# Fitting a helical minibinder to a cupin domain

The target is a cupin domain-containing protein, from a family known for its barrel-shaped fold. The site combined strands, loops and short helices, with exposed hydrophobic side chains lying among polar and charged ones.

Target sequence: MLVKKSDSIKIENSKDCTVHEYPYPSELFSFATAHINGRYPDKGRVTNLNCEETYYVISGFGTVHSEFGEFKLEVGDLYFFKKGEIYWVEGSNLHIILVNAPKWSPEQHKEVE

The starting binder had 75 residues, arranged as two helices joined by a loop.

Starting sequence: SREEIEELIRQLEASIEELEAELVLYQRKWIAAILEGGPDSEEAQAYREVLEFYYAMWRAARRMLRDARDELAAQ

This is the structural model for those sequences.
Amino acid sequence: MLVKKSDSIKIENSKDCTVHEYPYPSELFSFATAHINGRYPDKGRVTNLNCEETYYVISGFGTVHSEFGEFKLEVGDLYFFKKGEIYWVEGSNLHIILVNAPKWSPEQHKEVE
Amino acid sequence: SREEIEELIRQLEASIEELEAELVLYQRKWIAAILEGGPDSEEAQAYREVLEFYYAMWRAARRMLRDARDELAAQ
């Protein structure tokens, strides 16, 4: 099954963060892309309670500000978020692939101070 | 007033819970429509538009909740 970018759901988390979520017919994982040019989230921090998440860097630069430390992101790098890991991200034209396992859902995604 | 902000917070929390349930439901409908008729089918496109609408409402409600909590904490 081919899924075009035009078939994805565009989610504008803020002016600094746009996500394209691609439809996937399974509960095993979800796939998205994101563009971060500024801060995500725009205030505070976030976490995923029920899924793991990876960032793979397609282009640009960024920094993950995790509860476990600060991690600079460059092209080809992968950051692995554990379930419940609290973080925020800054990016300079950061383009990433997002994979969540199991499939991401909104009710498990929380904003934290 | 503090009581007014606390009531708004409770209302937003309830609204967010409802929006999250709708997002889960329509995401399943969207995936089912894709499996039946492909991503370009009329049904799949209709559910995608509904999802985009509900995601926008969910984001707005969460921003309003955060702003209300910040205002309460500043009192």
């Amino acid at each position: 099954m081919l899924v075009k970018k035009s078939d994805s759901i565009k989610i504008e988390n803020s002016k600094d963060c746009t996500v394209h979520e691609y439809p996937y017919p399974s509960e095993l994982f979800s796939f998205a892309t994101a563009h971060i040019n500024g801060r995500y989230p725009d205030k505070g921090r976030v976490t995923n309670l029920n899924c793991e998440e990876t960032y793979y860097v397609i282009s640009g630069f960024g920094t993950v500000h995790s509860e476990f430390g600060e991690f600079k992101l460059e092209v080809g790098d992968l950051y692995f978020f554990k379930k419940g890991e609290i973080y925020w991200v800054e990016g300079s034209n950061l383009h990433i692939i997002l994979v969540n396992a199991p499939k991401w859902s909104p009710e498990q995604h929380k904003e934290v101070e | 007033s503090r009581e007014e902000i606390e009531e708004l917070i409770r209302q937003l929390e309830a609204s967010i819970e409802e929006l999250e349930a709708e997002l889960v439901l329509y995401q399943r409908k969207w995936i089912a429509a894709i499996l039946e008729g492909g991503p370009d089918s009329e049904e799949a496109q209709a559910y995608r538009e509904v999802l985009e609408f509900y995601y926008a409402m969910w984001r707005a409600a969460r921003r309003m909740l955060r702003d209300a909590r910040d205002e309460l904490a500043a009192q």

Each trial made substitutions in the working design, meaning the best design up to that point. All structures, and all verdicts on whether binding rose, fell or held steady, came from computation rather than measurement.

## Along the second helix

Trial 1 changed R to E at position 48 and Y to L at position 55, and the predicted effect was a large reduction in binding. The binder's R48 had grazed the target stretch from S6 to I9, while Y55 had rested against target I9, I11 and W104. The variant could not be placed reliably. Leucine may have underfilled that hydrophobic patch, or glutamate may have been repelled by target D7.

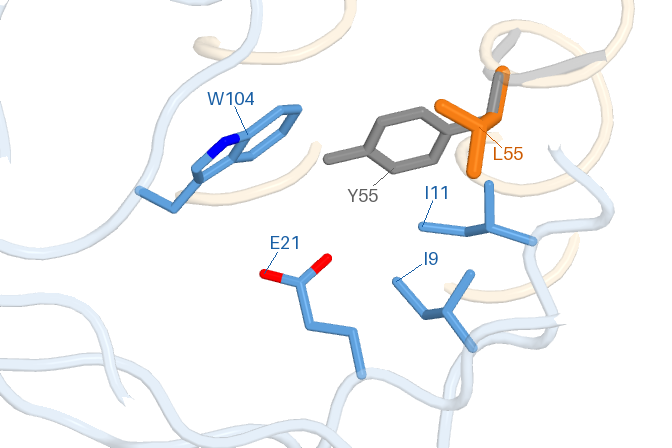
Y to L at position 55, overlaid on the earlier pose near target I9, I11, E21 and W104, with the old side chain gray, the new one orange and target residues blue. These views use one predicted model apiece and draw its polar contacts as dashes; only those that persist from model to model count as bonds in the text.

Trial 2 changed E to D at position 43 and R to K at position 59, leaving the modelled hold about the same. Binder position 43 made no lasting contact in either form. Lysine lay against target N13 as arginine had, hydrogen bonding to that residue where arginine had bonded to its backbone. The starting design was retained.

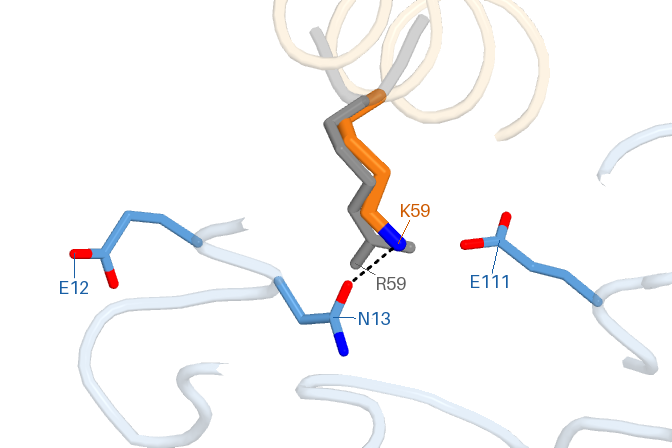
R to K at position 59, beside target E12, N13 and E111.

In trial 3, a binder bearing R to K at positions 48 and 59 and D to E at position 70 was predicted to engage the target more tightly. K48 hydrogen bonded to the backbone of target S6 and S8, which arginine had only brushed, and K59 again bonded to target N13. E70 preserved a salt bridge to target K43 but approached the like charge of target E113, while binder R62 lost its bridge to target E111. The new backbone bonds were a plausible source of the gain, though nothing isolated them. This became the working design.

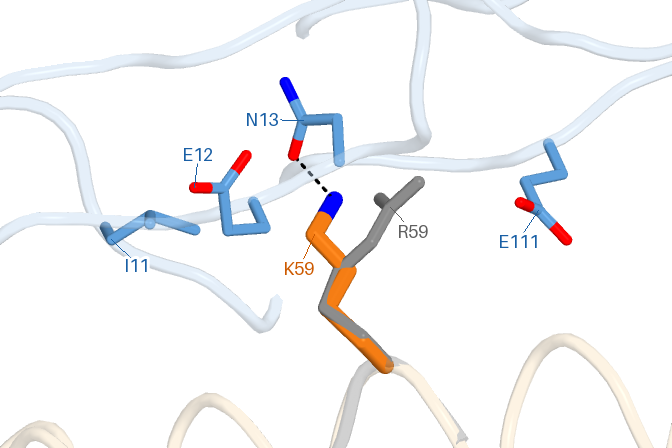
R to K at position 59, among target I11, E12, N13 and E111.

Carrying E to D at position 52, K to Q at position 59 and E to A at position 70, the trial 4 variant was predicted to be a much weaker binder and was dropped. With no dependable pose, only the old contacts offered clues. Aspartate might have fallen short of target I9, glutamine removed a charge beside target N13, and alanine could not form the salt bridge to target K43.

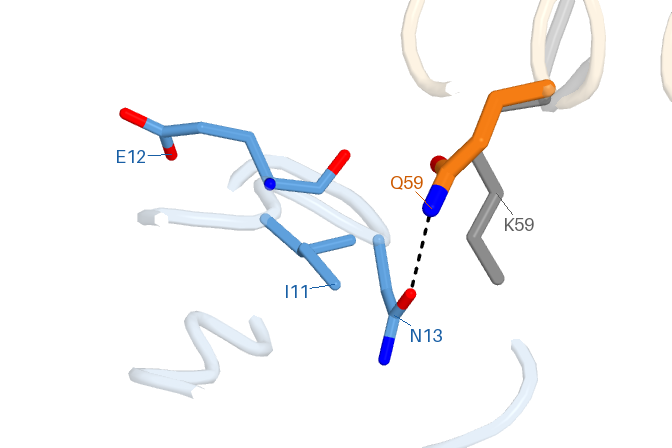
K to Q at position 59, near target I11, E12 and N13.

## The flanks of the interface

When trial 5 applied E to Q at position 20 and L to E at position 23, computed binding fell sharply, and neither was kept. On the first helix, E20 had leaned on target P106 and E107, and L23 on P106. No convincing pose emerged, but a charged carboxylate was probably a poor replacement for leucine against the nonpolar proline ring.

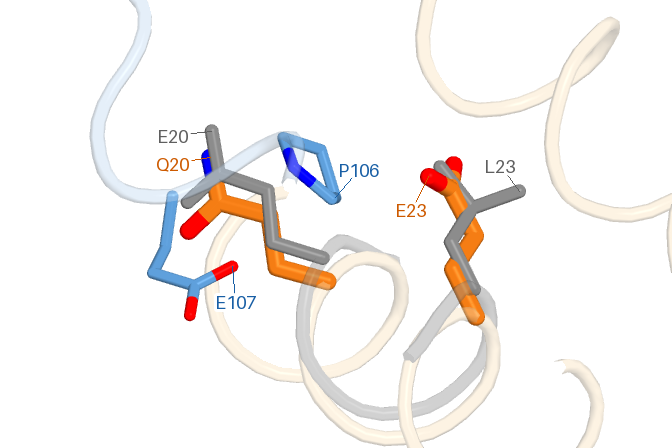
E to Q at position 20 and L to E at position 23, by target P106 and E107.

Trial 6 combined V to L at position 24, R to E at position 66 and E to R at position 70. The predicted effect was a large loss of binding, and the variant, which had no trustworthy pose, was discarded. Binder R66 had paired with target D42, and binder E70 with target K43, so the reversals could have turned attraction into repulsion. Extra bulk at position 24, beside target P106, may also have mattered.

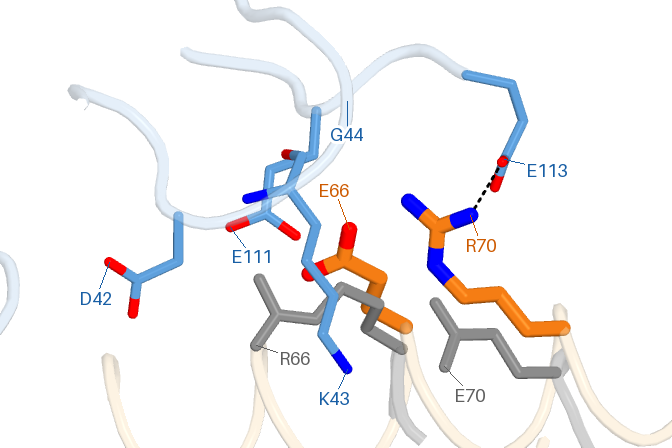
R to E at position 66 and E to R at position 70, around target D42, K43, E111 and E113.

Trial 7 changed L to Y at position 35 and K to E at position 48, and the modelled hold became far looser. L35 had covered target M1 and P25, and K48 had bonded to the backbone of target S6 and S8. The new placement was uncertain, but glutamate cannot donate hydrogen bonds as lysine does. Its presence here and in trial 1 cast suspicion on an acid at position 48, although it was never tried alone. The working design stood.

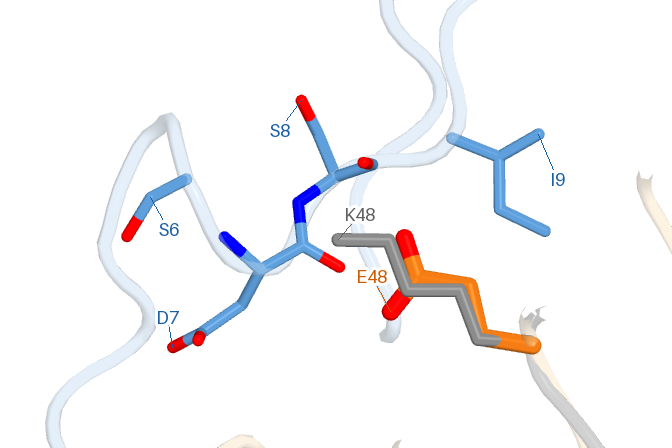
K to E at position 48, overlaid on the earlier pose beside target S6, D7, S8 and I9.

## The face of the first helix

With V to T at position 24 and W to Y at position 30, the trial 8 binder was predicted to engage the target much more tightly. Tyrosine preserved tryptophan's packing against target I9 and P23 and added a hydrogen bond to the backbone of target D7, suggesting that a ring with a polar tip suited this spot. T24 gave up valine's contact with target P106 and only skimmed E107. Elsewhere, binder K48 traded its bond to target S8 for packing on I9, and binder E52 gained a bond to the backbone of target K10. Both substitutions were carried forward.

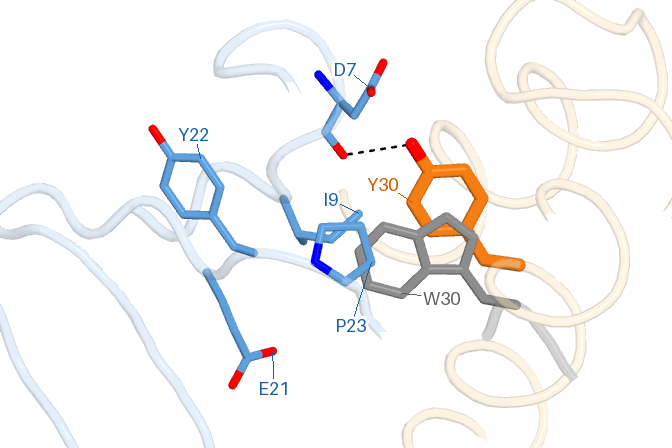
W to Y at position 30, among target D7, I9, E21, Y22 and P23.

Carrying L to I at position 23 and R to G at position 28, the trial 9 variant was predicted to be a stronger binder and became the working design. Isoleucine sat against target P106 as leucine had, and position 28 had no regular partner before or after. On the other helix, E52 picked up packing against target I9, and Y55 against target W104. The binder may have settled differently, since the local contacts did not explain the gain.

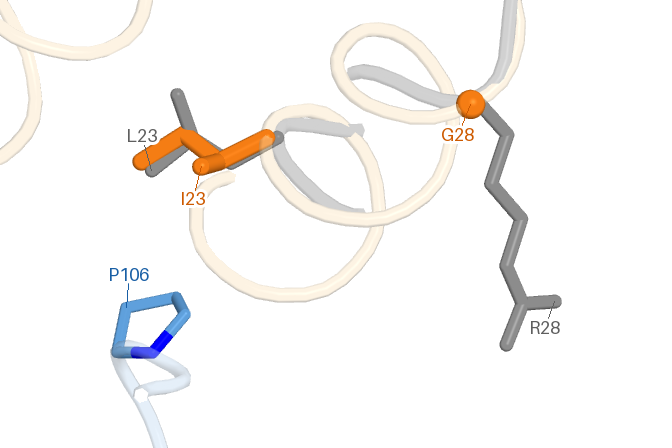
L to I at position 23 and R to G at position 28, with target P106.

When trial 10 applied E to A at position 20 and G to R at position 28, computed binding stayed roughly flat. Alanine still touched target P106 and E107, so glutamate's charge appeared dispensable there, and the restored arginine again found no steady partner. Neither substitution was adopted.

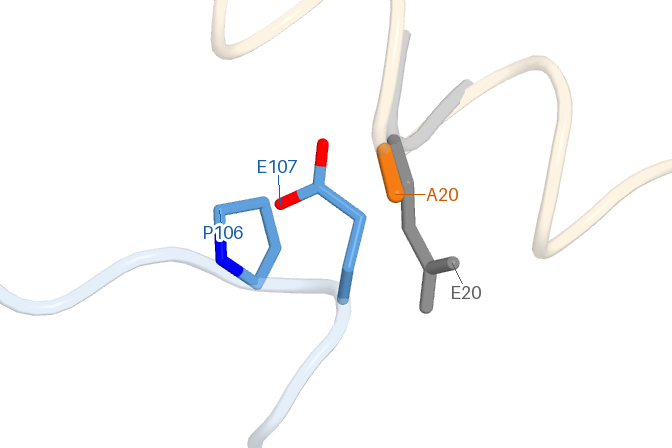
E to A at position 20, next to target P106 and E107.

## Around the target's C-terminal strand

Trial 11 changed E to Q at position 52 and R to Q at position 62, and the predicted effect was a reduction in binding. Q52 kept glutamate's contacts with target I9 and K10. Q62 still touched target E111 but lost arginine's packing and hydrogen bonds with target H109. New links from binder T24 to target E107 and from binder R66 to target E111 apparently did not compensate for the pair of substitutions, which was set aside.

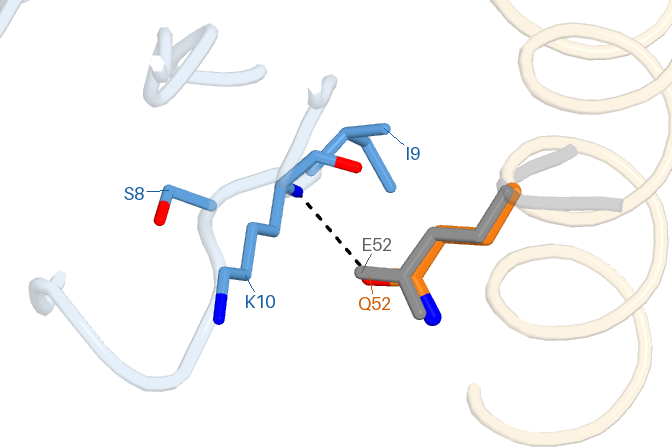
E to Q at position 52, alongside target S8, I9 and K10.

Trial 12 changed E to K at position 20 and P to L at position 39, making the modelled hold far looser. K20 added a hydrogen bond to the backbone of target H109, while loop residue 39 left target D7 for M1, V3 and P23. Between them, however, binder Q27 lost its bond to target E21, Y30 its bond to target D7, and I31 its packing on target P23. Fresh contacts at the ends may have pulled the first helix out of position. Neither substitution was kept.

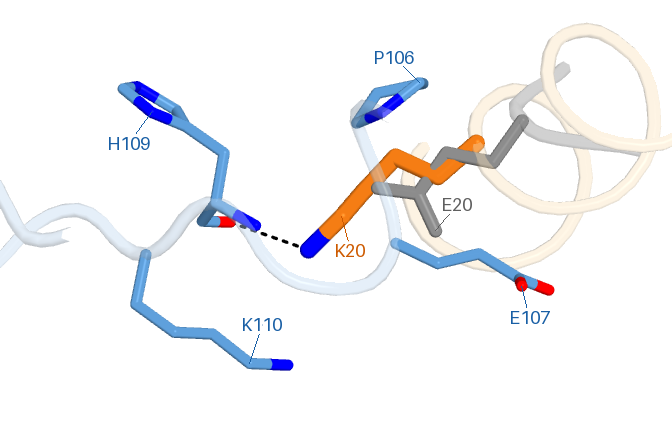
E to K at position 20, near target P106, E107, H109 and K110.

The trial 13 binder, bearing Y to K at position 54 and R to Q at position 62, was predicted to engage the target about as tightly as the working design, which stayed in place. Position 54 made no consistent contact either way, and Q62 again gave up the bonds to target H109. Losing them was therefore tolerable here. That hinted that position 52 contributed to the decline in trial 11, unless K54 was masking a cost.

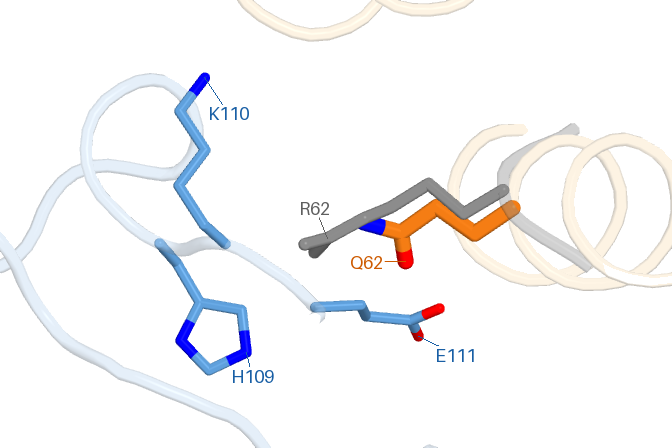
R to Q at position 62, facing target H109, K110 and E111.

Carrying I to L at position 23 and R to A at position 66, the trial 14 variant was predicted to be a far weaker binder and was dropped. Alanine lost the salt bridge to target D42 and the packing on K43. As leucine returned, the packing gained by binder E52 and Y55 in trial 9 also vanished. Either substitution could thus have contributed, despite a regained bridge from binder R62 to target E111.

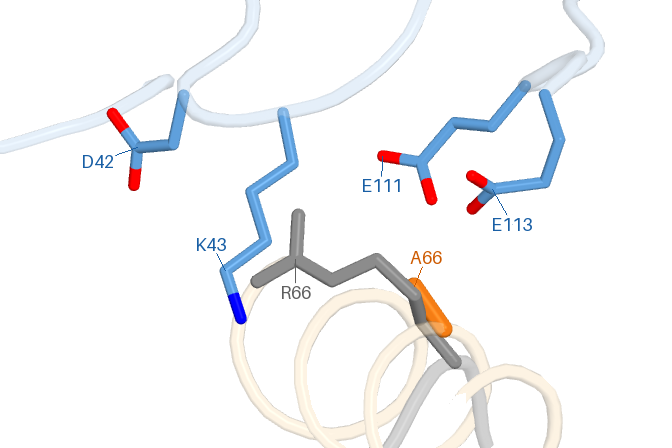
R to A at position 66, with target D42, K43, E111 and E113.

## Packing across both helices

When trial 15 applied I to D at position 31 and K to Y at position 59, computed binding dropped steeply, and the working design was retained. I31 had nestled against target P23, Y24 and P25, a largely nonpolar loop where aspartate would probably pay dearly for shedding water. Tyrosine might also have disturbed the contact with target N13, but there was no reliable pose to inspect.

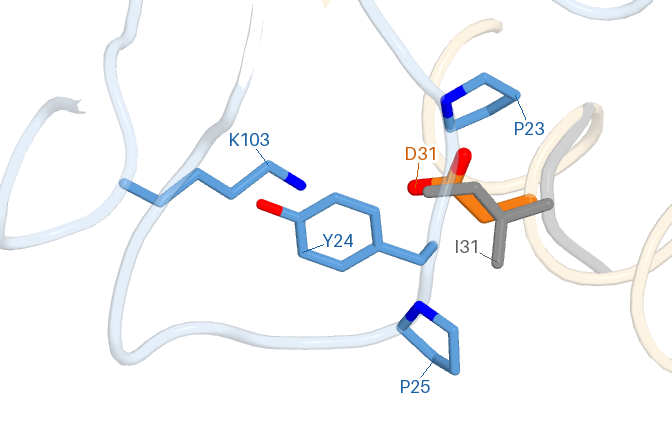
I to D at position 31, overlaid on the earlier pose by target P23, Y24, P25 and K103.

Trial 16 changed L to F at position 35 and K to W at position 59, and the modelled hold was essentially unchanged. F35 covered target M1 and P25 as leucine had. W59 kept a hydrogen bond to target N13 and also reached target Y40 and H109, while binder R62 and R66 gained bridges to target E111. The added contacts brought no clear benefit, and the variant was not adopted. Still, tolerance of a large ring at 59 made D31 the likelier culprit in trial 15.

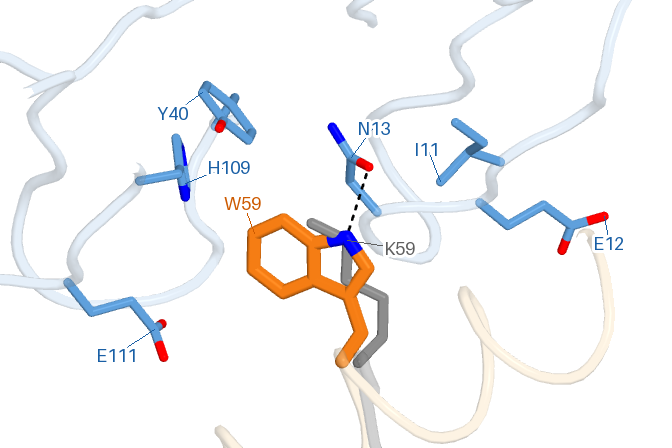
K to W at position 59, among target residues including N13, Y40, H109 and E111.

Bearing E to Q at position 18 and R to L at position 62, the trial 17 binder was predicted to engage the target less tightly and was not kept. Position 18 had no stable contact in either form. Leucine lost the bonds to target H109 and scarcely reached E111, although binder W58 now touched H109. Since glutamine had been tolerated in trial 13, a polar side chain able to lie against target E111 may have mattered more than those bonds.

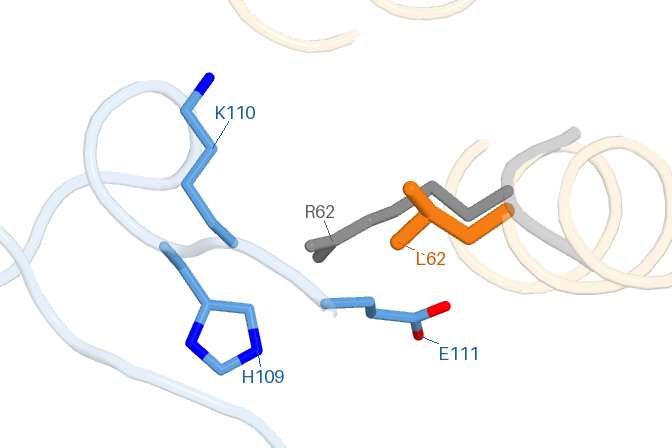
R to L at position 62, beside target H109, K110 and E111.

## The interface as a whole

The best design overall came from trial 9 and was predicted to bind far better than the start, with a confidently modelled interface. It had accumulated I23, T24, G28, Y30, K48, K59 and E70.

Final sequence: SREEIEELIRQLEASIEELEAEITLYQGKYIAAILEGGPDSEEAQAYKEVLEFYYAMWKAARRMLRDAREELAAQ

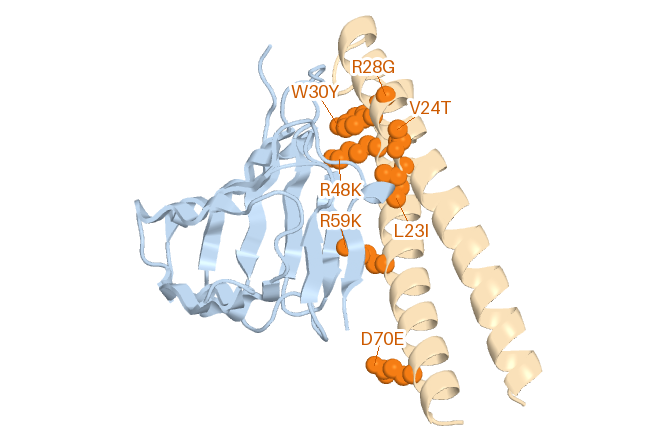
The final complex, with the target pale blue, the binder pale orange and side chains that differ from the start as orange spheres.

Because substitutions always came in groups, the lessons for single positions remain inferences. The predictions favored a hydrophobic center: isoleucine at binder position 23 against target P106, nonpolar side chains at 31 and 35 around target P25, and aromatic rings at 55 and 58 against target W104. Tyrosine at 30 offered both packing on target I9 and P23 and a bond to the target backbone.

Around that center, they favored lysine at 48 and glutamate at 52 for the target backbone at S6 and K10, a hydrogen bonding partner for target N13 at 59, and a long polar residue at 62. Complementary charges completed the interface, positive at 66 for target D42 and negative at 70 for target K43. The predictions argued against acids at 23, 31 or 48, leucine at 55 or 62, removing or reversing the charges at 66 and 70, and pairing lysine at 20 with leucine at 39, which gained peripheral contacts at the expense of central ones.